Changing an antibody Fv against a Desulfonema PIN domain

The surface this Fv covered was mostly helical, with exposed hydrophobic side chains bordered by lysines, glutamates and neighboring loops. It belonged to a PIN domain-containing protein from Desulfonema. All structures and binding outcomes here were computed, and none came from experiment.

Target: MNNNMENYLLDTNHCIYVINGIDKKTSRKTETEHKVIKKIKTIQSEIFISEVTLGELYFGAANSNRKEYNLKRIELFKQIIMPVTIDEDIWRLFGETKAMLRKRGKSIADMDLLIACTSRIFGFILVTNDKDFDVLPDDFLKENWAE

Starting Fv: VH: EVQLVQSGAEVKKPGASVKVSCKASGYTSTSDFVYWVRQAPGQGLEWIGEILPGYTIKNFNEKFKSRATLTVDTSTSTAYLELSSLRSEDTAVYYCARYQRKHYWGQGTLVTVSS VL: DIQMTQSPSSLSASVGDRVTITCKASQNIEFFLAWFQQKPGKAPKGLIYSAKKLQSGVPSRFSGSGSGTDFTLTISSLQPEDFATYYCQQIDIDSITFGQGTKVEIK

Numbering runs sequentially along each chain, without an antibody numbering scheme. Binder residues are marked VH or VL, and unmarked residues are the target's. Each candidate was built on and compared with the parent, the best design up to that point.

The first candidate, VL I93P, left computed binding about level. Proline in this CDR-L3 position kept isoleucine's contacts with Tyr69 and Leu76 and its backbone hydrogen bond to Lys72, while its packing shifted from Lys72 to Arg73. The starting design remained the parent.

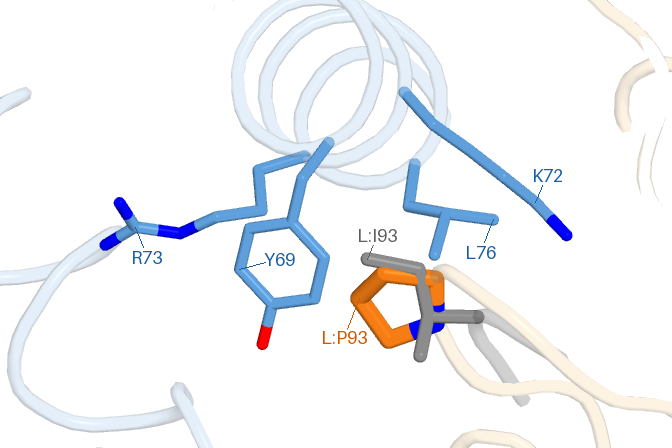
VL I93P near Tyr69, Lys72, Arg73 and Leu76, with the old side chain gray, the new one orange and target residues blue. Throughout, dashed lines are the polar contacts of just the one model drawn; some don't hold up in repeat predictions, and the text doesn't count them.

Combining VH F33Y, Y55A and Q100T with VL N28G was also computed to be neutral. VH Ala55 gave up tyrosine's contacts with Leu71 and Glu75, VH Thr100 lost the hydrogen bond to Glu75, and VH Tyr33 kept Glu75 but left Lys72. A new backbone hydrogen bond from VL Gly28 to Lys24 may have partly compensated.

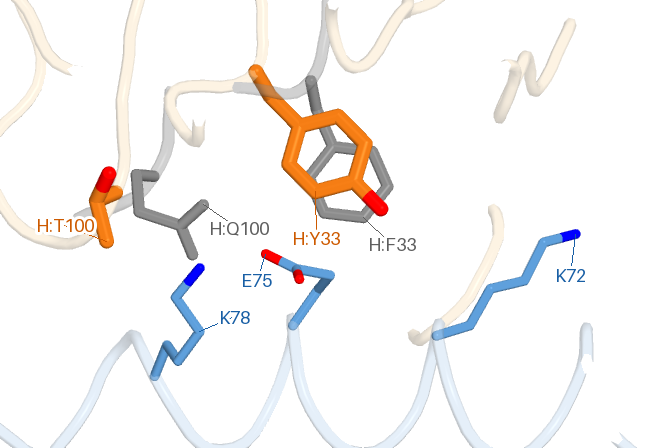
VH Q100T and F33Y near Lys72, Glu75 and Lys78.

VH F33Y and Y99F with VL I29V and I96V were predicted to stabilize the complex, giving a new parent. VH Tyr33 again lay against Glu75, VH Phe99 only grazed Gln79, and the valines made little or no contact. Elsewhere, VH Ile57 gained Leu71 and Lys72, and the VH Ser31 backbone bonded to Lys78, though VH Glu50 lost its salt bridge to Lys72. No single change could be credited.

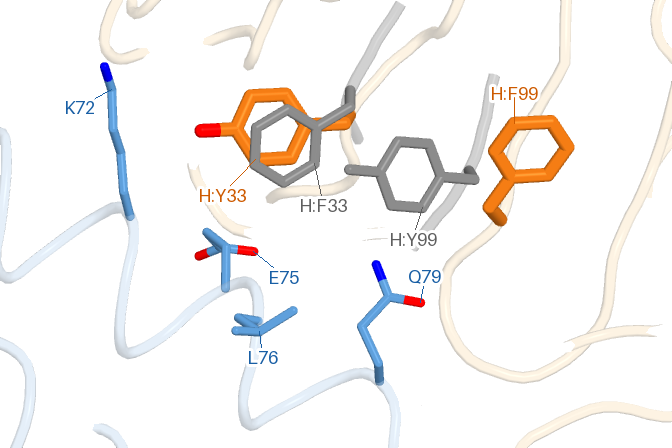
VH F33Y and Y99F near Lys72, Glu75, Leu76 and Gln79.

Computed binding went down with VH Y55F and I57S in CDR-H2. VH Phe55 still touched Leu71, but VH Ser57 reached only Glu68, where isoleucine had also covered Leu71 and Lys72. Lost nonpolar cover was a plausible cause.

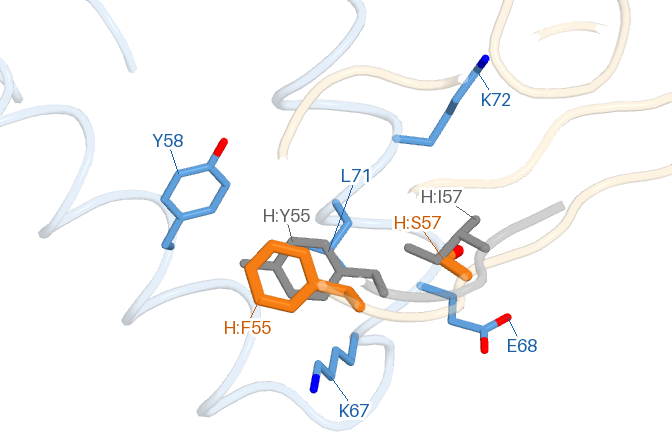
VH I57S and Y55F near Glu68, Leu71 and Lys72.

VH L52R with VL F32Y was computed to be strongly unfavorable. Where leucine had simply packed on Glu75, VH Arg52 added a salt bridge, but it also brought positive charge near Lys78. VL Tyr32 hydrogen-bonded to the Leu76 backbone and lost phenylalanine's contact with Gln79. Charge repulsion or a hydroxyl in the hydrophobic patch could have outweighed the new bonds.

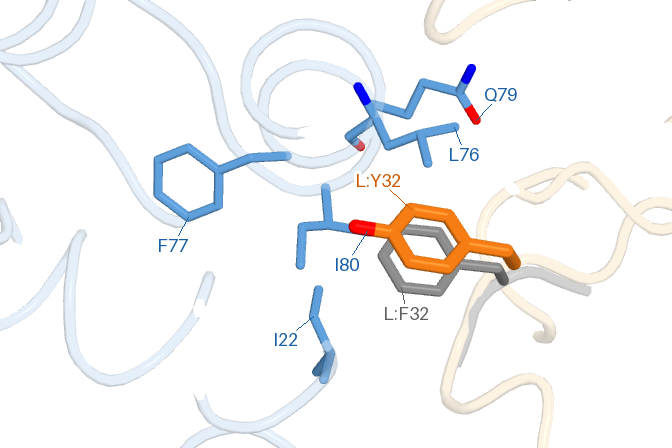
VL F32Y near Ile22, Leu76, Gln79 and Ile80.

VH Q100Y with VL F31L, K53R and I91T made no clear difference to computed binding. VH Tyr100 stayed on Lys78, while VL Leu31 kept Lys41 but dropped Ile37, Ile40 and Ile80. VL Arg53 lost the Glu46 salt bridge and added a bond to the Gln44 backbone, and VL Thr91 settled against Gln79. Gains and losses may have canceled.

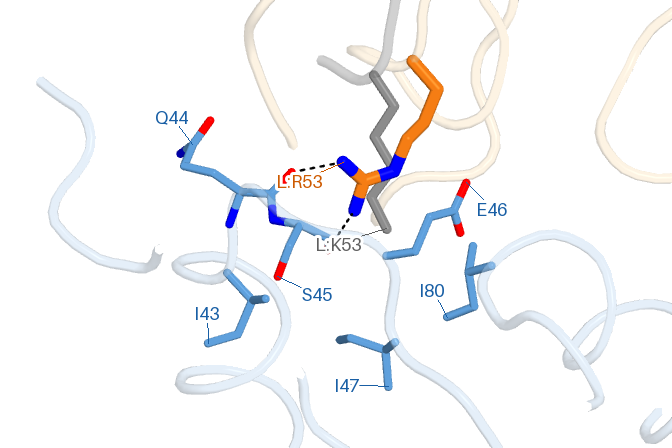
VL K53R near Gln44, Ser45 and Glu46.

Pairing VH S31F with VL F31R was predicted to destabilize the complex severely, and no reliable binding pose emerged. In the parent, VH Ser31 hydrogen-bonded to Lys78 and VL Phe31 lay among isoleucines beside Lys41. Arginine would plausibly suit that nonpolar, positively bordered site poorly, though either change could have been responsible.

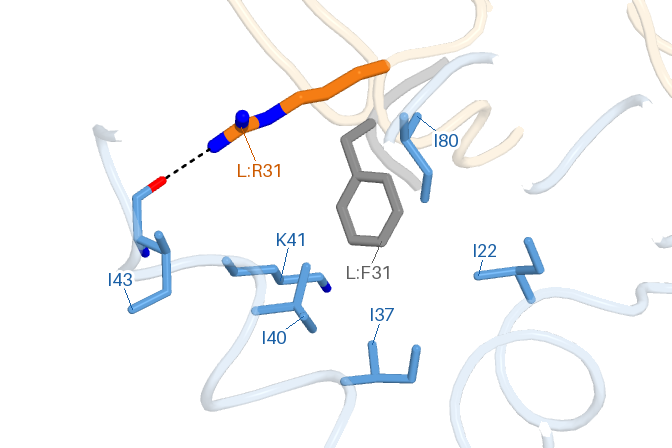
VL F31R near Ile37, Ile40, Lys41 and Ile80.

With VH I57F and VL F32Y, computed binding fell sharply. VH Phe57 traded Lys72 for Lys67, and VH Asn59 lost its hydrogen bond to Lys72. VL Tyr32 kept all of phenylalanine's partners and again bonded to the Leu76 backbone. Its recurrence cast suspicion on the hydroxyl, without isolating it.

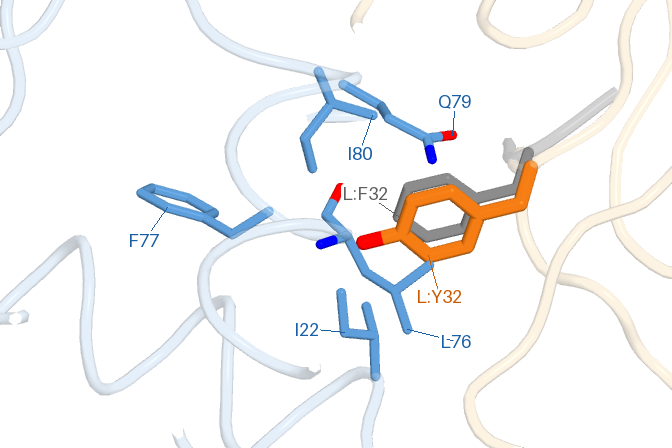
VL F32Y beside Ile22, Leu76, Phe77 and Ile80.

VH Y33Q plus VL K53T was computed to be neutral. VH Gln33 packed on Glu75 as tyrosine had, while the short VL Thr53 lost both the Ser45 backbone bond and the Glu46 salt bridge. Neither that aromatic ring nor that charge pair appeared essential.

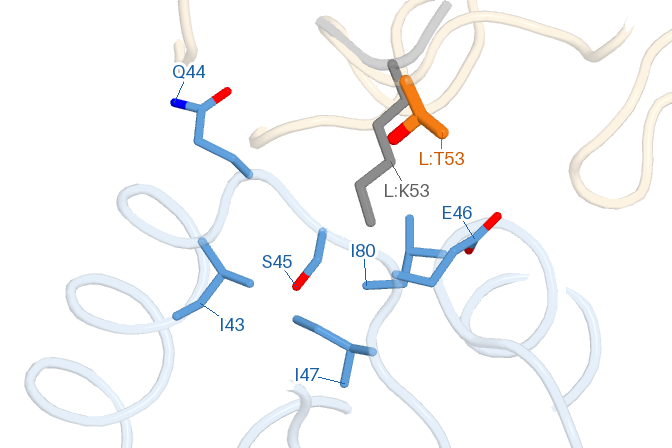
VL K53T near Gln44, Ser45 and Glu46.

VH Q100Y on its own was computed to be unfavorable. Tyrosine packed on Lys78 just as glutamine had, and neighboring VH Arg101 lost contact with Met82. The ring may have disturbed CDR-H3, a cost perhaps masked in the earlier combination.

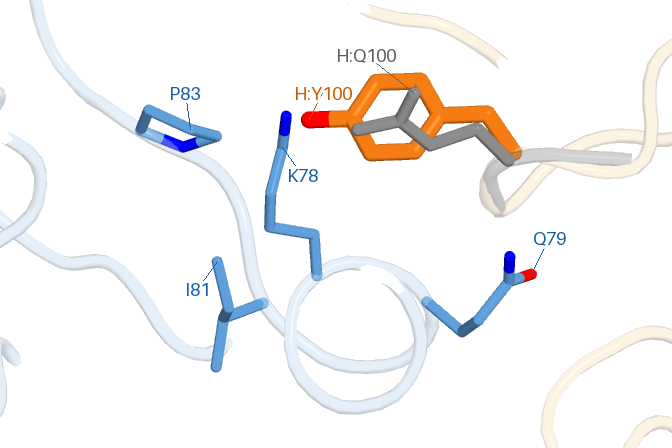
VH Q100Y near Lys78, Gln79, Ile81 and Pro83.

Computed binding dropped steeply for VH Y55K with VL F31R, F32V and S50N, and the pose could not be predicted with confidence. These changes replaced both CDR-L1 rings on the hydrophobic patch, the tyrosine on Leu71 and the serine bonded to the Gln79 backbone. VL F31R was common to both candidates that had lacked a dependable pose, but was never tested alone.

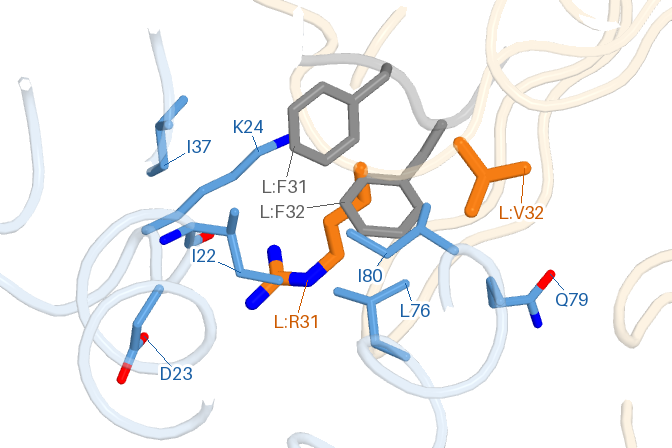
VL F31R and F32V laid onto the parent's pose near Ile22, Ile37, Leu76 and Ile80.

VH S31D and F99Y left predicted stability essentially unchanged. VH Asp31 exchanged serine's hydrogen bonds to Lys78 for a salt bridge, and VH Tyr99 regained packing on Gln79. Meanwhile VL Glu30 lost its salt bridge to Lys29, so contacts seemed mostly to have been traded.

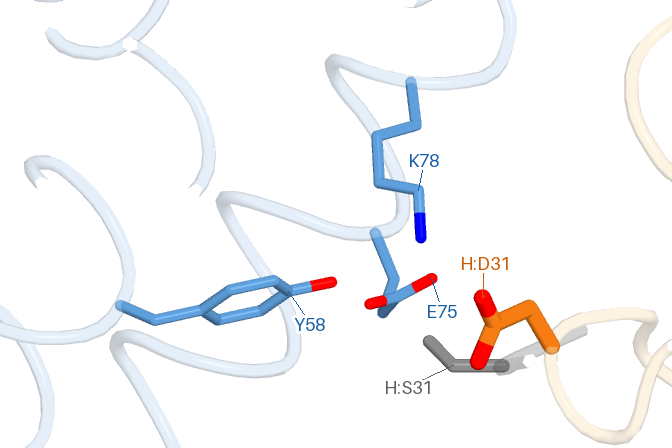
VH S31D near Tyr58, Glu75 and Lys78.

VH F99N with VL F31L was computed to be favorable, and this candidate became the parent. VH Asn99 made no stable contact where phenylalanine had grazed Gln79, and VL Leu31 again kept only Lys41. VL Glu30 gained packing on Ile22 and VL Lys52 a backbone bond to Gln44. Smaller side chains may have eased the fit, but their own contacts did not explain the gain.

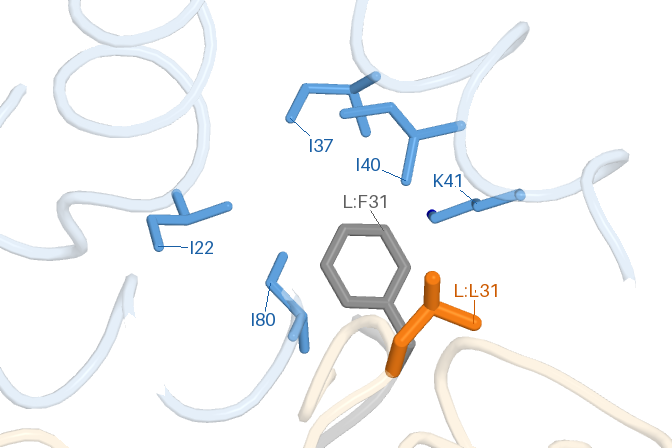
VL F31L near Ile37, Ile40, Lys41 and Ile80.

Computed binding went up with VH Y33V, which was carried forward. Valine hardly reached Glu75, where tyrosine had packed, but VH Pro53 now met Glu75 and VH Leu52 met Lys72. Removing bulk may have let CDR-H2 settle against the helix. The earlier VH Gln33 candidate showed similar shifts without a net gain, so that explanation remained tentative.

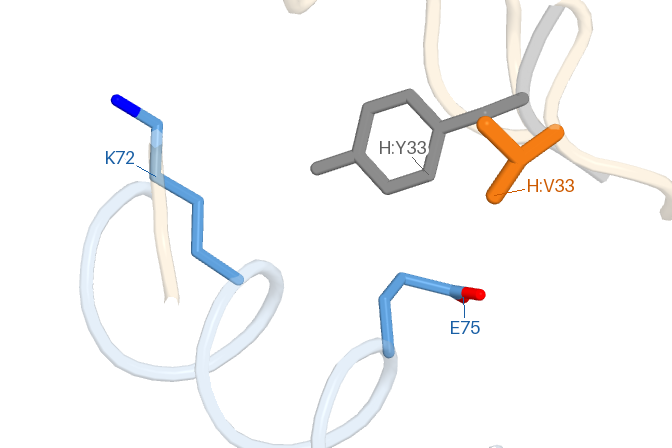
VH Y33V near Lys72 and Glu75.

VH L52Y and R101E with VL Y49F and K52H were predicted to destabilize the complex. VH Glu101 put a negative charge beside Glu46 in place of arginine's salt bridge, and VL Phe49 lacked the hydroxyl that had bonded to the same glutamate. VL His52 lost lysine's bond to the Lys41 backbone, while VH Tyr52 added packing on Glu75. The damage around Glu46 was the likeliest cause.

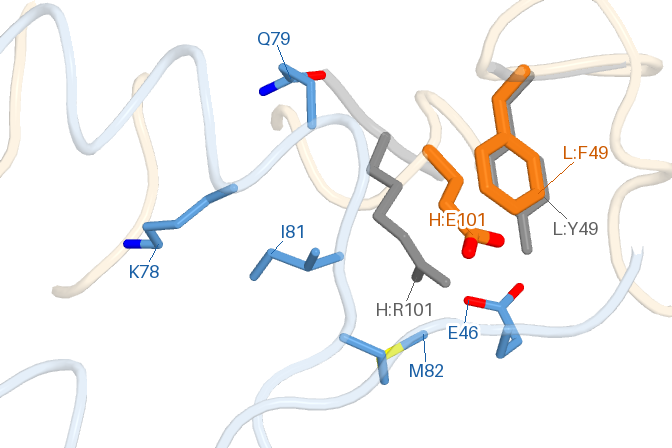
VH R101E and VL Y49F near Glu46, Gln79 and Met82.

VL K53M was computed to be favorable and gave the next parent. By then, this CDR-L2 lysine's only steady contact was a hydrogen bond to the Ser45 backbone. Methionine lay along Gln44, Ser45 and Glu46, and VL Lys52 gained a bond to the Ile43 backbone. A long, uncharged side chain apparently fitted this loop well.

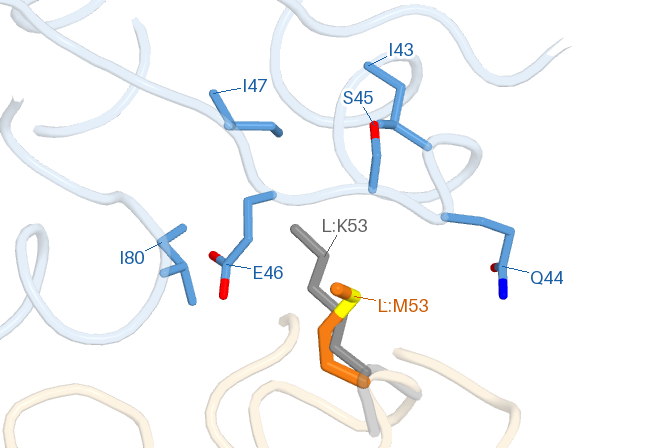
VL K53M near Ile43, Gln44, Ser45 and Glu46.

For VH L52E with VL F32V, computed binding went far down. VH Glu52 lost leucine's packing on Lys72 and set its charge against Glu75. VL Val32 kept Leu76 and Gln79 but no longer reached Ile22 or Ile80. Both repulsion and lost hydrophobic contact could have contributed.

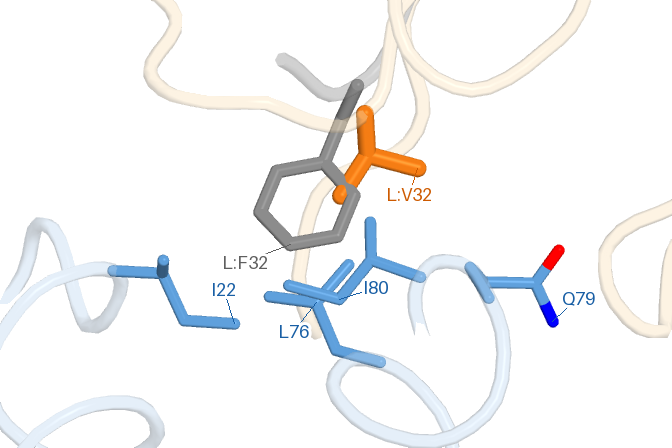
VL F32V near Ile22, Leu76, Gln79 and Ile80.

The best design overall was therefore the VL K53M candidate, which carried VH F33V and Y99N with VL I29V, F31L, K53M and I96V. Its predicted binding was far better than the starting design's, and its interface was modeled with confidence.

Final Fv: VH: EVQLVQSGAEVKKPGASVKVSCKASGYTSTSDVVYWVRQAPGQGLEWIGEILPGYTIKNFNEKFKSRATLTVDTSTSTAYLELSSLRSEDTAVYYCARNQRKHYWGQGTLVTVSS VL: DIQMTQSPSSLSASVGDRVTITCKASQNVELFLAWFQQKPGKAPKGLIYSAKMLQSGVPSRFSGSGSGTDFTLTISSLQPEDFATYYCQQIDIDSVTFGQGTKVEIK

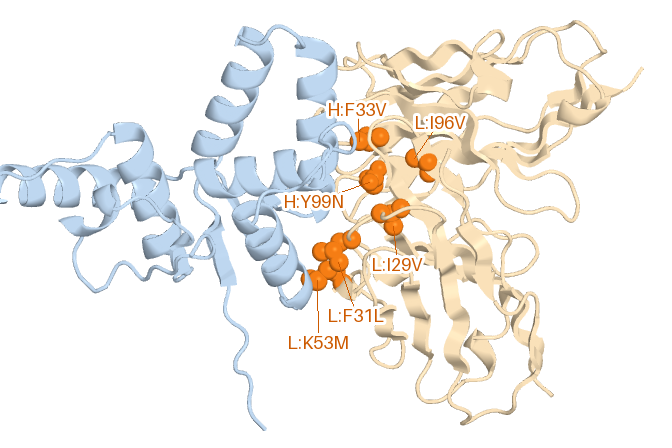
The final complex, with the target pale blue, the binder pale orange and side chains differing from the start as orange spheres.

The predictions favored phenylalanine at VL 32, spanning Ile22, Leu76, Gln79 and Ile80, with nonpolar VH Leu52 and VH Ile57 along the helix from Glu68 to Glu75. Around Glu46 they favored the positive charge of VH Arg101, the hydroxyl of VL Tyr49 and the uncharged length of VL Met53. VL Glu30 and VL Asp92 paired with the bordering lysines, while VL Ser50 and VL Lys52 bonded to the target's backbone. Aromatic bulk was dispensable at VH 33, VH 99 and VL 31, where the best design had valine, asparagine and leucine.

The predictions argued directly against tyrosine at VH 100. On the weaker evidence of combined changes, they also disfavored tyrosine or valine at VL 32, arginine at VL 31, either charge at VH 52, serine or phenylalanine at VH 57, and an acidic side chain facing Glu46.